Designing a minibinder against SSUP-72

The target is the RNA polymerase II subunit A C-terminal domain phosphatase SSUP-72 of Caenorhabditis elegans.

Target sequence: MEYSSKLRFAVSCSSNMNRSMEAHGILKKRGFNIESYGSGNQVKMPGPTVDKPNCYEFGPTTYEDIYADLTNKDLHLYTQNGLLHMVDRNRRIKSRPQRFQAETREFDIVLCLEERVFDQVVDFLNRSVGKSGNPVHVINIDIEDNAEEATFGAFFVADLCEKLERSEDFEEDIDQIITDLEENNPKRNLLHTICFY

Starting binder sequence: MSLEERSEEAIEGVDDYRRGNGVSFEEVLQLFIDFFQTVAELQREYGRPTRKENRFIIRLYKIYRKFADGDDPDEIFRDLLELRRKARQ

This is the structural model for those sequences.
Amino acid sequence: MEYSSKLRFAVSCSSNMNRSMEAHGILKKRGFNIESYGSGNQVKMPGPTVDKPNCYEFGPTTYEDIYADLTNKDLHLYTQNGLLHMVDRNRRIKSRPQRFQAETREFDIVLCLEERVFDQVVDFLNRSVGKSGNPVHVINIDIEDNAEEATFGAFFVADLCEKLERSEDFEEDIDQIITDLEENNPKRNLLHTICFY
Amino acid sequence: MSLEERSEEAIEGVDDYRRGNGVSFEEVLQLFIDFFQTVAELQREYGRPTRKENRFIIRLYKIYRKFADGDDPDEIFRDLLELRRKARQ
Repeated sequence: MEYSSKLRFAVSCSSNMNRSMEAHGILKKRGFNIESYGSGNQVKMPGPTVDKPNCYEFGPTTYEDIYADLTNKDLHLYTQNGLLHMVDRNRRIKSRPQRFQAETREFDIVLCLEERVFDQVVDFLNRSVGKSGNPVHVINIDIEDNAEEATFGAFFVADLCEKLERSEDFEEDIDQIITDLEENNPKRNLLHTICFY
Repeated sequence: MSLEERSEEAIEGVDDYRRGNGVSFEEVLQLFIDFFQTVAELQREYGRPTRKENRFIIRLYKIYRKFADGDDPDEIFRDLLELRRKARQ
């Protein structure tokens, strides 16, 4: 398949640390044209207490920087709670967390992994004045932000993307594709809308 | 007002253009663009369209792309009338 005919996928969670990176890794391995993002104001990770999270700035901060910072702060804690392993996985996929609202590339499909992210992405796209007029489909799939659910959710995301990619006319098929997936996965409820660049 | 009703200016614009009634190709393109801008505004104000509304928007967009690519405006008008008829069912 030529890259010019391949659907352009984006996947976003809030911080581009867990759910979107699990999906990015699986989709990239399967050969999809995929990028990943967070929609939040900053990269936020658990700290020693709920009121002391680790926060980083999208743009200048790399996964390598985050790995070094967490190691220097508390190697034992962040090894034990799995965050260093997660960041190490991330840096093998790409160099840094990226913010969706900073991206200028156009996508065919944007997958949001919680409804708040869906709202932020749709709001951003609808506030951007039309440049090309090209459509973009925004789909929400709620995935809990923990390691096990990020993995199961990433396989579900990959199944959706495969069905969209294999469709001869995905825009005619997308309602039926979503309906069939919901019927086979009754605890999933997908949201879908169309925006225009 | 339904999305179908909001698309009527573009449909009438294609009819006027194909008949030579003083509407330019570029004016009709703008009527479609105005419709898609309205969709964005409605989403910001009232939330996402229903699945039926999404299907209408997608199908209207495809007809618009054919028009913008220079397809026969008589055929474009026929496609728009069929879309309108289905939306009224």

Every structure and binding outcome here is a computed prediction, with no measurement behind it.

1. The first round puts glycine in place of the binder's Gln43 (helix 2) and valine in place of Arg51 (helix 3). Predicted binding is essentially unchanged. Neither version has a reliable placement on the target, so contacts cannot be compared, and the starting design stays.

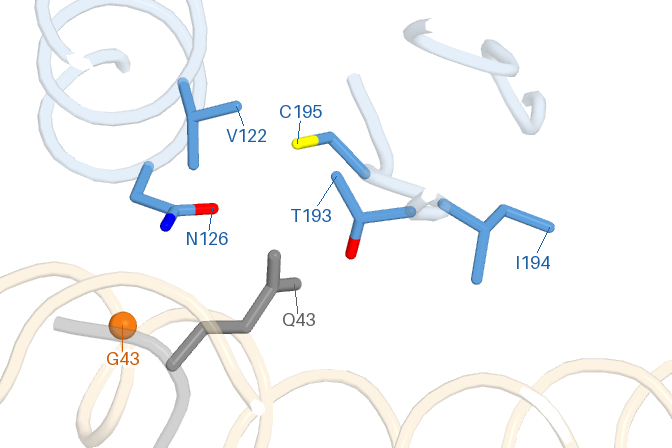
Glycine (orange) in place of Gln43 (gray), with target residues including Asn126, Thr193 and Ile194 in blue. Only one of the repeated predictions is pictured each time, with dashes for its possible hydrogen bonds; the discussion ignores those that don't recur across predictions.

2. With arginine in place of loop residue Asn21 and leucine in place of Asn54 on helix 3, predicted binding is greatly improved. The binder now docks convincingly, with Leu54 against target His192, Thr193 and Ile194. Arg21 finds no lasting partner, so nonpolar packing on this strand is the likelier cause, though neither mutation is tested alone. Both carry forward.

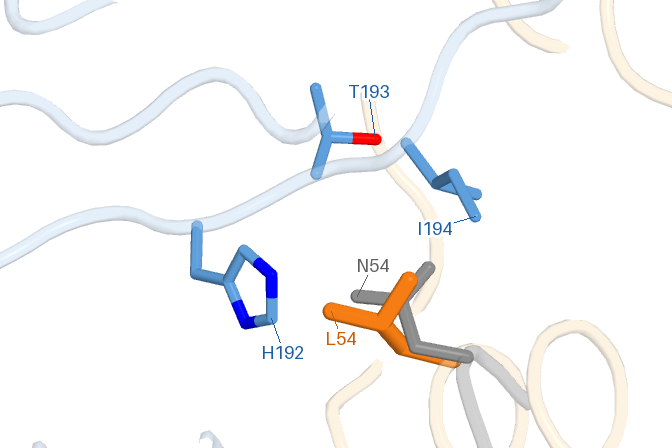
Leucine in place of Asn54, with target His192, Thr193 and Ile194.

3. Helix 3 takes lysine in place of Arg51 and valine in place of Ile58, and predicted binding is reduced. Lys51 keeps its links to target Asp175 and Thr179 but lacks the salt bridge to Glu182, while Val58 no longer reaches target His137. Both replacements may be too short, and neither is kept.

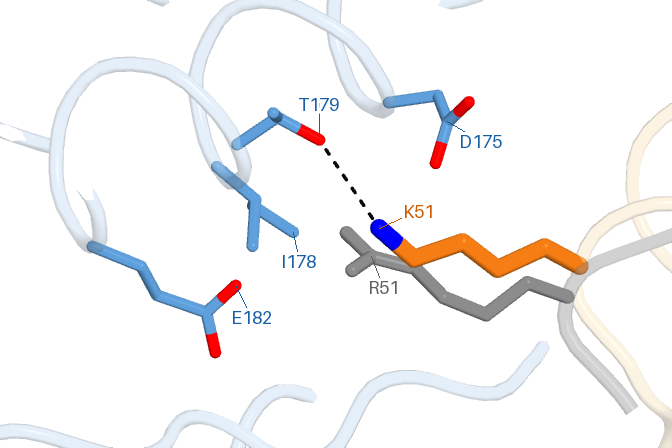
Lysine in place of Arg51, with target Asp175, Thr179 and Glu182.

4. Lysine in place of Arg55, arginine in place of Ile58 and tyrosine in place of Arg59, all on helix 3, leave predicted binding sharply reduced. Arg58 gains salt bridges to target Glu171 and Asp175, but positions 55 and 59 lose theirs to target Asp175 and Glu172. Extra contacts apparently fail to compensate, perhaps because enclosing a charge is costly. The round 2 design stands.

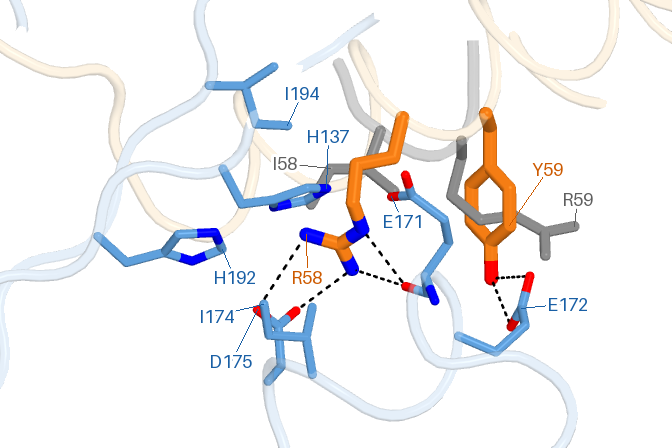
Arginine in place of Ile58 and tyrosine in place of Arg59, with target Glu171, Glu172 and Asp175.

5. This round tries arginine in place of Gln43, glutamate in place of its helix 2 neighbor Arg44, and asparagine in place of Leu54. Predicted binding is greatly reduced, and the mutations are dropped. The docking becomes uncertain, plausibly because Leu54's packing and Gln43's hydrogen bonds had both secured target Thr193 and Ile194.

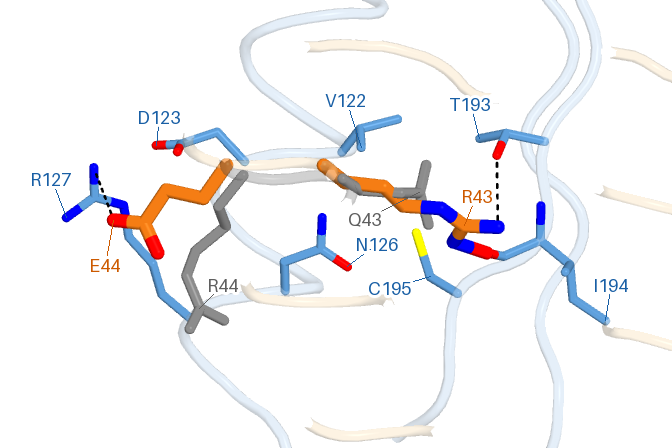
Arginine in place of Gln43 and glutamate in place of Arg44, with target Asn126, Arg127 and Thr193.

6. Helix 2 receives isoleucine in place of Phe36 and tyrosine in place of Ala40. Predicted binding is about unchanged, so the best design so far remains. Ile36 still meets target Phe196, and Tyr40 adds target Val129, a gain possibly offset as binder Ile57 parts from target Ile194 and Phe196.

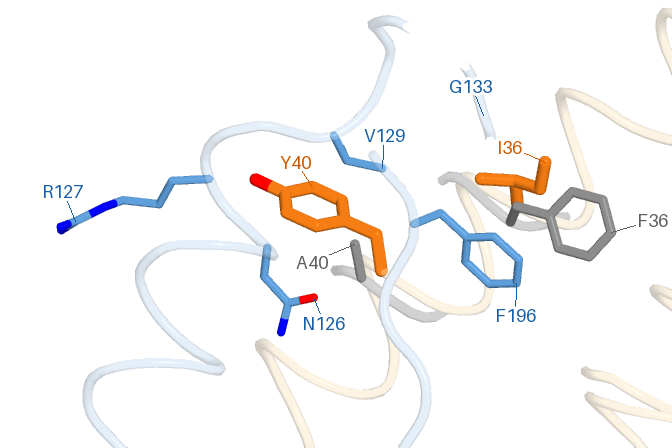
Tyrosine in place of Ala40 and isoleucine in place of Phe36, with target Asn126, Val129 and Phe196.

7. With alanine in place of loop residue Arg48, asparagine in place of Arg55 and tyrosine in place of Arg59, predicted binding is reduced. Ala48 retains target Phe118 but misses Leu191, and the other mutations remove salt bridges to target Asp175 and Glu172. That acidic patch probably prefers positive partners. None carries forward.

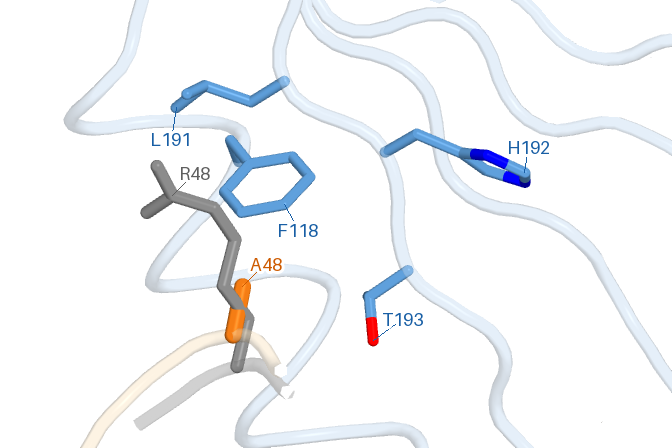
Alanine in place of Arg48, with target Phe118 and Leu191.

8. Proline in place of Ala40 and arginine in place of Tyr46, both on helix 2, leave predicted binding roughly unchanged. Pro40 touches target Val129 as well as Asn126, while position 46 stays unengaged. Lost salt bridges to target Glu172 may cancel any gain, and the pair is set aside.

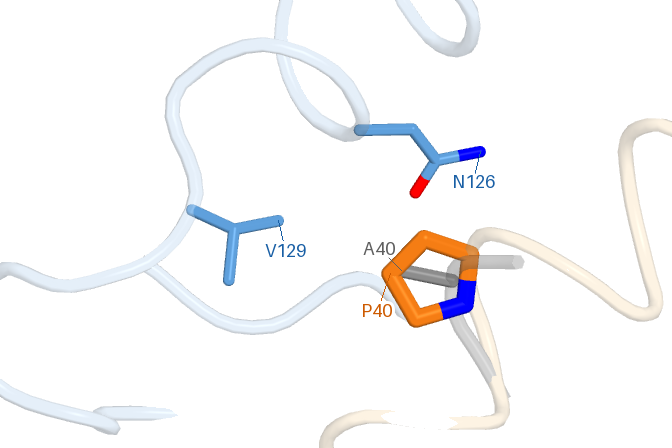
Proline in place of Ala40, with target Asn126 and Val129.

9. Next come leucine in place of Arg44 and, on helix 3, tryptophan in place of Tyr61. Predicted binding is improved, making this the best design so far. Leu44 gives up a hydrogen bond to the target backbone but lies against Asp123 as well as Asn126 and Arg127. Trp61 keeps target Pro135 and Phe196 and adds Glu171. Broader packing at either position could be responsible.

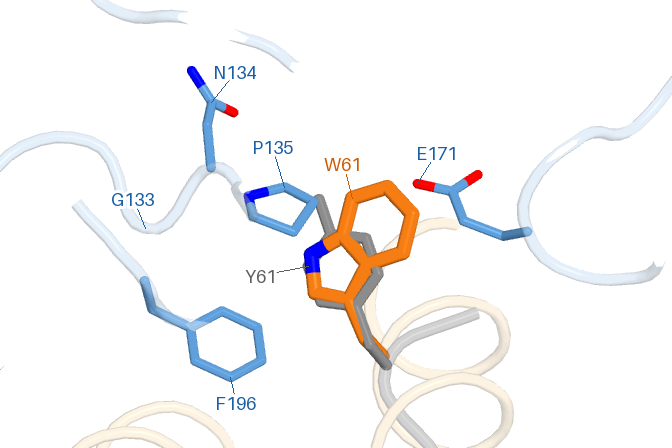
Tryptophan in place of Tyr61, with target Pro135, Glu171 and Phe196.

10. Given glutamine in place of Arg48, asparagine in place of Arg51 and glutamine in place of Leu54, predicted binding is greatly reduced. Neutral Asn51 cannot form salt bridges to target Asp175 and Glu182. Gln54 hydrogen-bonds to target His192 but abandons Thr193 and Ile194. New hydrogen bonds seem a poor exchange for charge pairing and nonpolar cover, and the round 9 design stays.

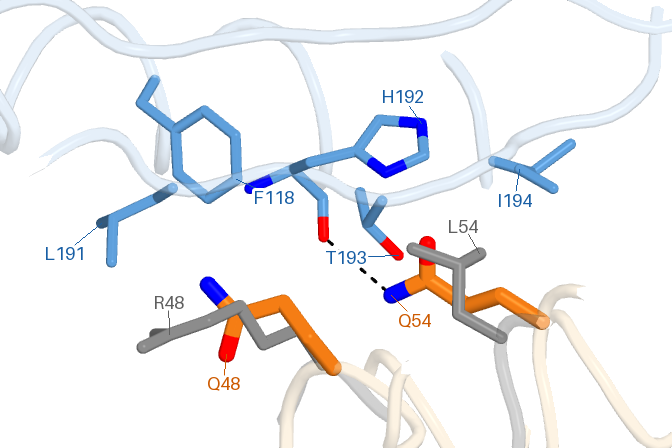
Glutamine in place of both Arg48 and Leu54, with target Phe118, His192 and Ile194.

11. Threonine in place of Leu44, asparagine in place of Leu54 and tyrosine in place of Trp61 give strongly reduced predicted binding and are discarded. Thr44 only grazes target Asp123 and Asn126, Asn54 merely hydrogen-bonds to the backbone of target His192, and Tyr61 loses target Glu171. Thinner packing is a likely cause, along with binder Arg51 releasing target Asp175 and Thr179.

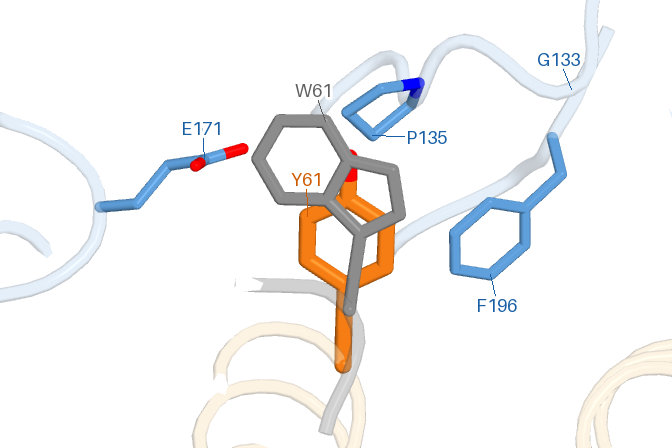
Tyrosine in place of Trp61, with target Pro135, Glu171 and Phe196.

12. On helix 2, leucine goes in place of Val39 and tyrosine in place of Leu44. Predicted binding is greatly reduced, so neither is retained. Position 39 brushes target Ile194 and Phe196 as before, whereas Tyr44 loses target Asn126 and scarcely meets Asp123 and Arg127. The added bulk may seat the helix less well.

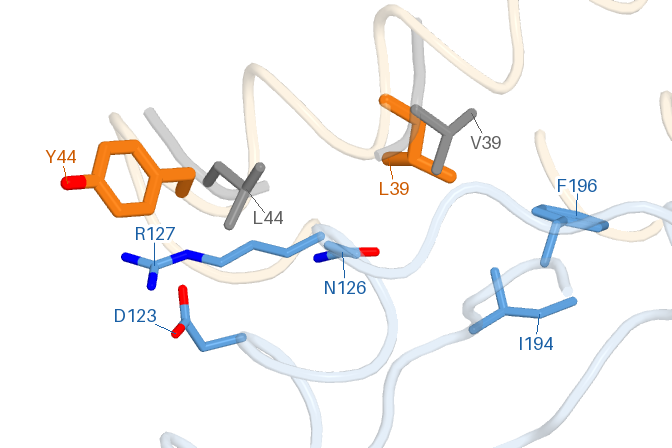
Tyrosine in place of Leu44 and leucine in place of Val39, with target Asp123, Arg127 and Phe196.

13. With phenylalanine in place of Gln43 and arginine in place of Leu44, predicted binding is sharply reduced. Phe43 cannot supply glutamine's hydrogen bonds to target Thr193 and the Ile194 backbone, which may help align the binder. Although Arg44 pairs with target Asp123, the binder shifts, and its Arg48 leaves target Phe118 and Leu191. The variant is dropped.

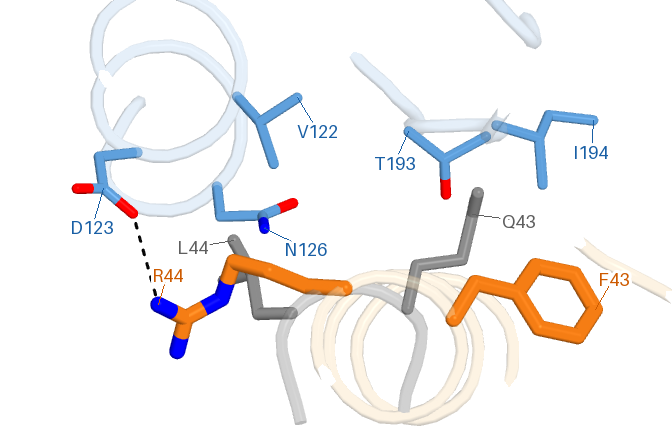
Arginine in place of Leu44 and phenylalanine in place of Gln43, with the old binder overlaid on the new pose beside target Asp123, Thr193 and Ile194.

14. Tyrosine in place of Leu44 now accompanies leucine in place of loop residue Pro49. Predicted binding is reduced, and the round 9 design remains. Here Tyr44 hydrogen-bonds to target Arg127 but loses Asp123, while Leu49 makes only glancing contact. Binder Arg48 trades its packing against target Phe118 and Leu191 for salt bridges to Glu115 and Asp119, possibly an unfavorable exchange.

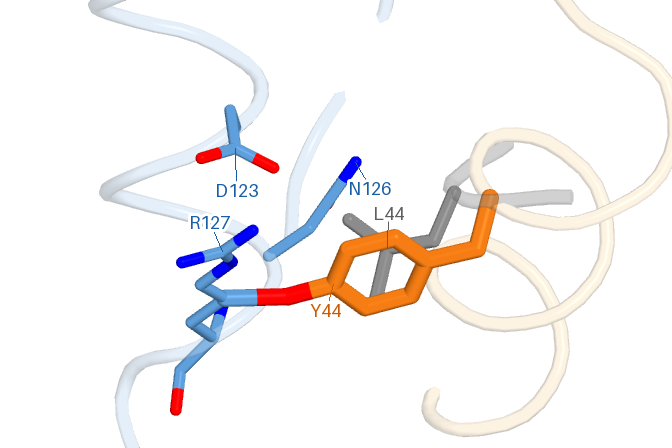
Tyrosine in place of Leu44, with target Asp123, Asn126 and Arg127.

15. Serine in place of Arg51 and phenylalanine in place of Ile58 leave predicted binding greatly reduced. Short, neutral Ser51 hardly reaches target Asp175 and loses Thr179 and Glu182. Phe58, despite its size, loses target His137. As in round 3, reach at 51 and shape at 58 may both matter. Neither mutation is kept.

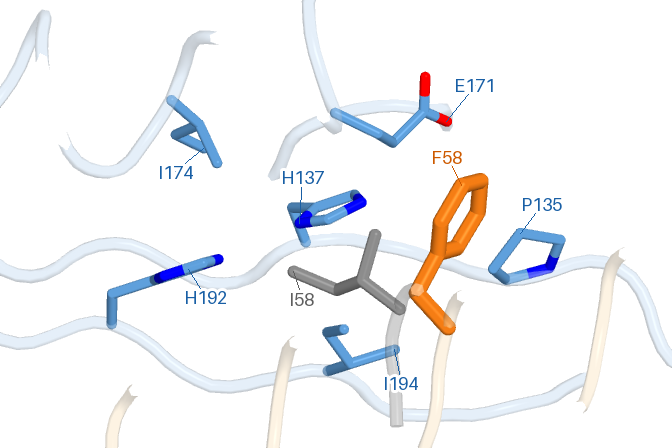
Phenylalanine in place of Ile58, with target His137 and Glu171.

16. This round puts histidine in place of Ile33 on helix 2, with asparagine in place of Trp61 and arginine in place of Ala68 on helix 3. Predicted binding is improved, and all three carry forward. Positions 33 and 68 previously had no steady partner. Now His33 rests against target Lys131, and His33, Arg68 and Asn61 hydrogen-bond to the target backbone at Gly130, Ser132 and Gly133, respectively. Arg68 also bonds to target Asn134, while Asn61 keeps target Pro135 and Phe196 but loses Glu171. Together they appear to extend the interface along a loop whose exposed backbone suits polar partners.

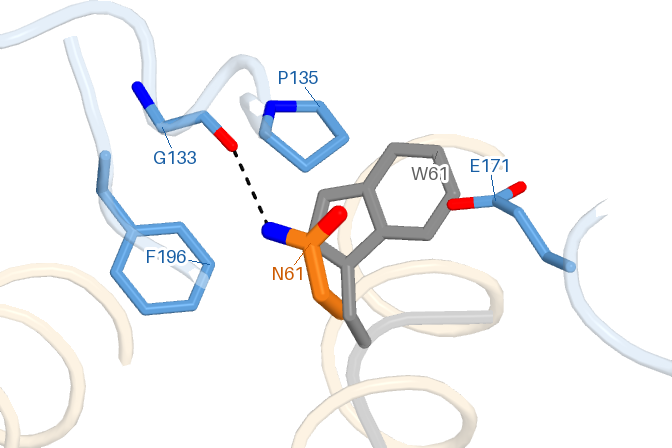
Asparagine in place of Trp61, with target Gly133, Pro135 and Phe196.

17. Helix 2 takes aspartate in place of Gln30 and tyrosine in place of His33, and helix 4 takes valine in place of Ile76. Predicted binding is essentially unchanged, so none is adopted. Tyr33 still meets target Lys131 and bonds to its backbone instead of Gly130's, seemingly an even trade. Position 30 stays marginal and position 76 unengaged.

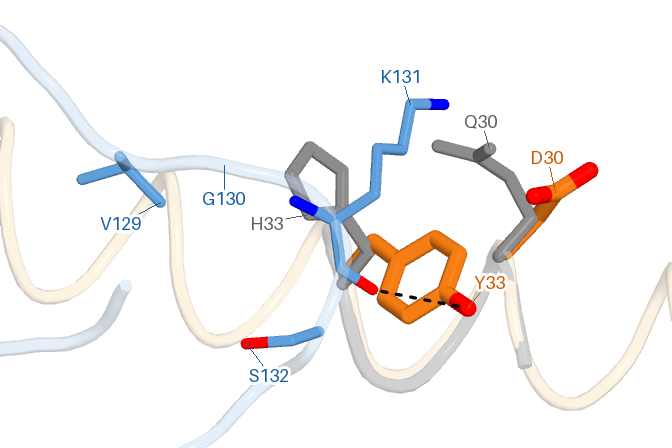
Tyrosine in place of His33 and aspartate in place of Gln30, with target Gly130 and Lys131.

The best design overall comes from round 16, with predicted binding greatly improved over the start. It carries Arg21, His33, Leu44, Leu54, Asn61 and Arg68.

Final binder sequence: MSLEERSEEAIEGVDDYRRGRGVSFEEVLQLFHDFFQTVAELQLEYGRPTRKELRFIIRLNKIYRKFRDGDDPDEIFRDLLELRRKARQ

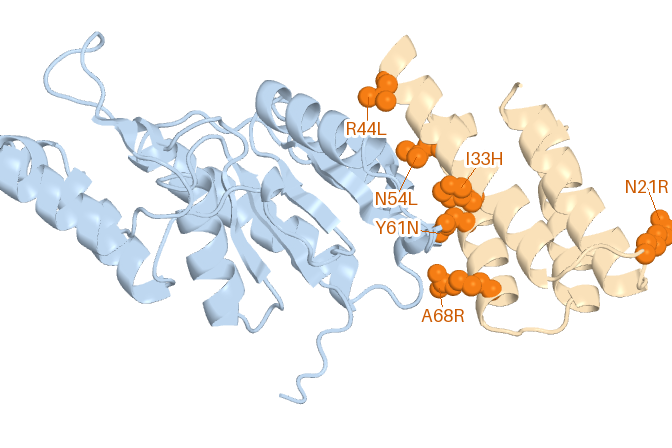
The final complex, with the target pale blue, the binder pale orange and side chains that differ from the start as orange spheres.

The predictions favor a binder that covers the target strand from His192 to Phe196, with leucine at binder position 54 for packing and glutamine at 43 for hydrogen bonds. Nearby, they favor leucine at 44 against target Asp123, Asn126 and Arg127, isoleucine at 58 against target His137, and a long arginine at 48 across target Phe118 and Leu191. Positive side chains at 51, 55, 59, 62 and 65 complement the target's acidic stretch from Asp169 to Asp175, while hydrogen-bonding groups at 33, 61, 64 and 68 engage target Gly130 to Asn134.

Binder positions 36 and 40 appear tolerant. The predictions disfavor polar amides at 54, shorter residues at 51, tyrosine at 44, and giving up the hydrogen bonds at 43 or the salt bridges at 55 and 59. Because the mutations come in groups, each single-position preference remains an inference.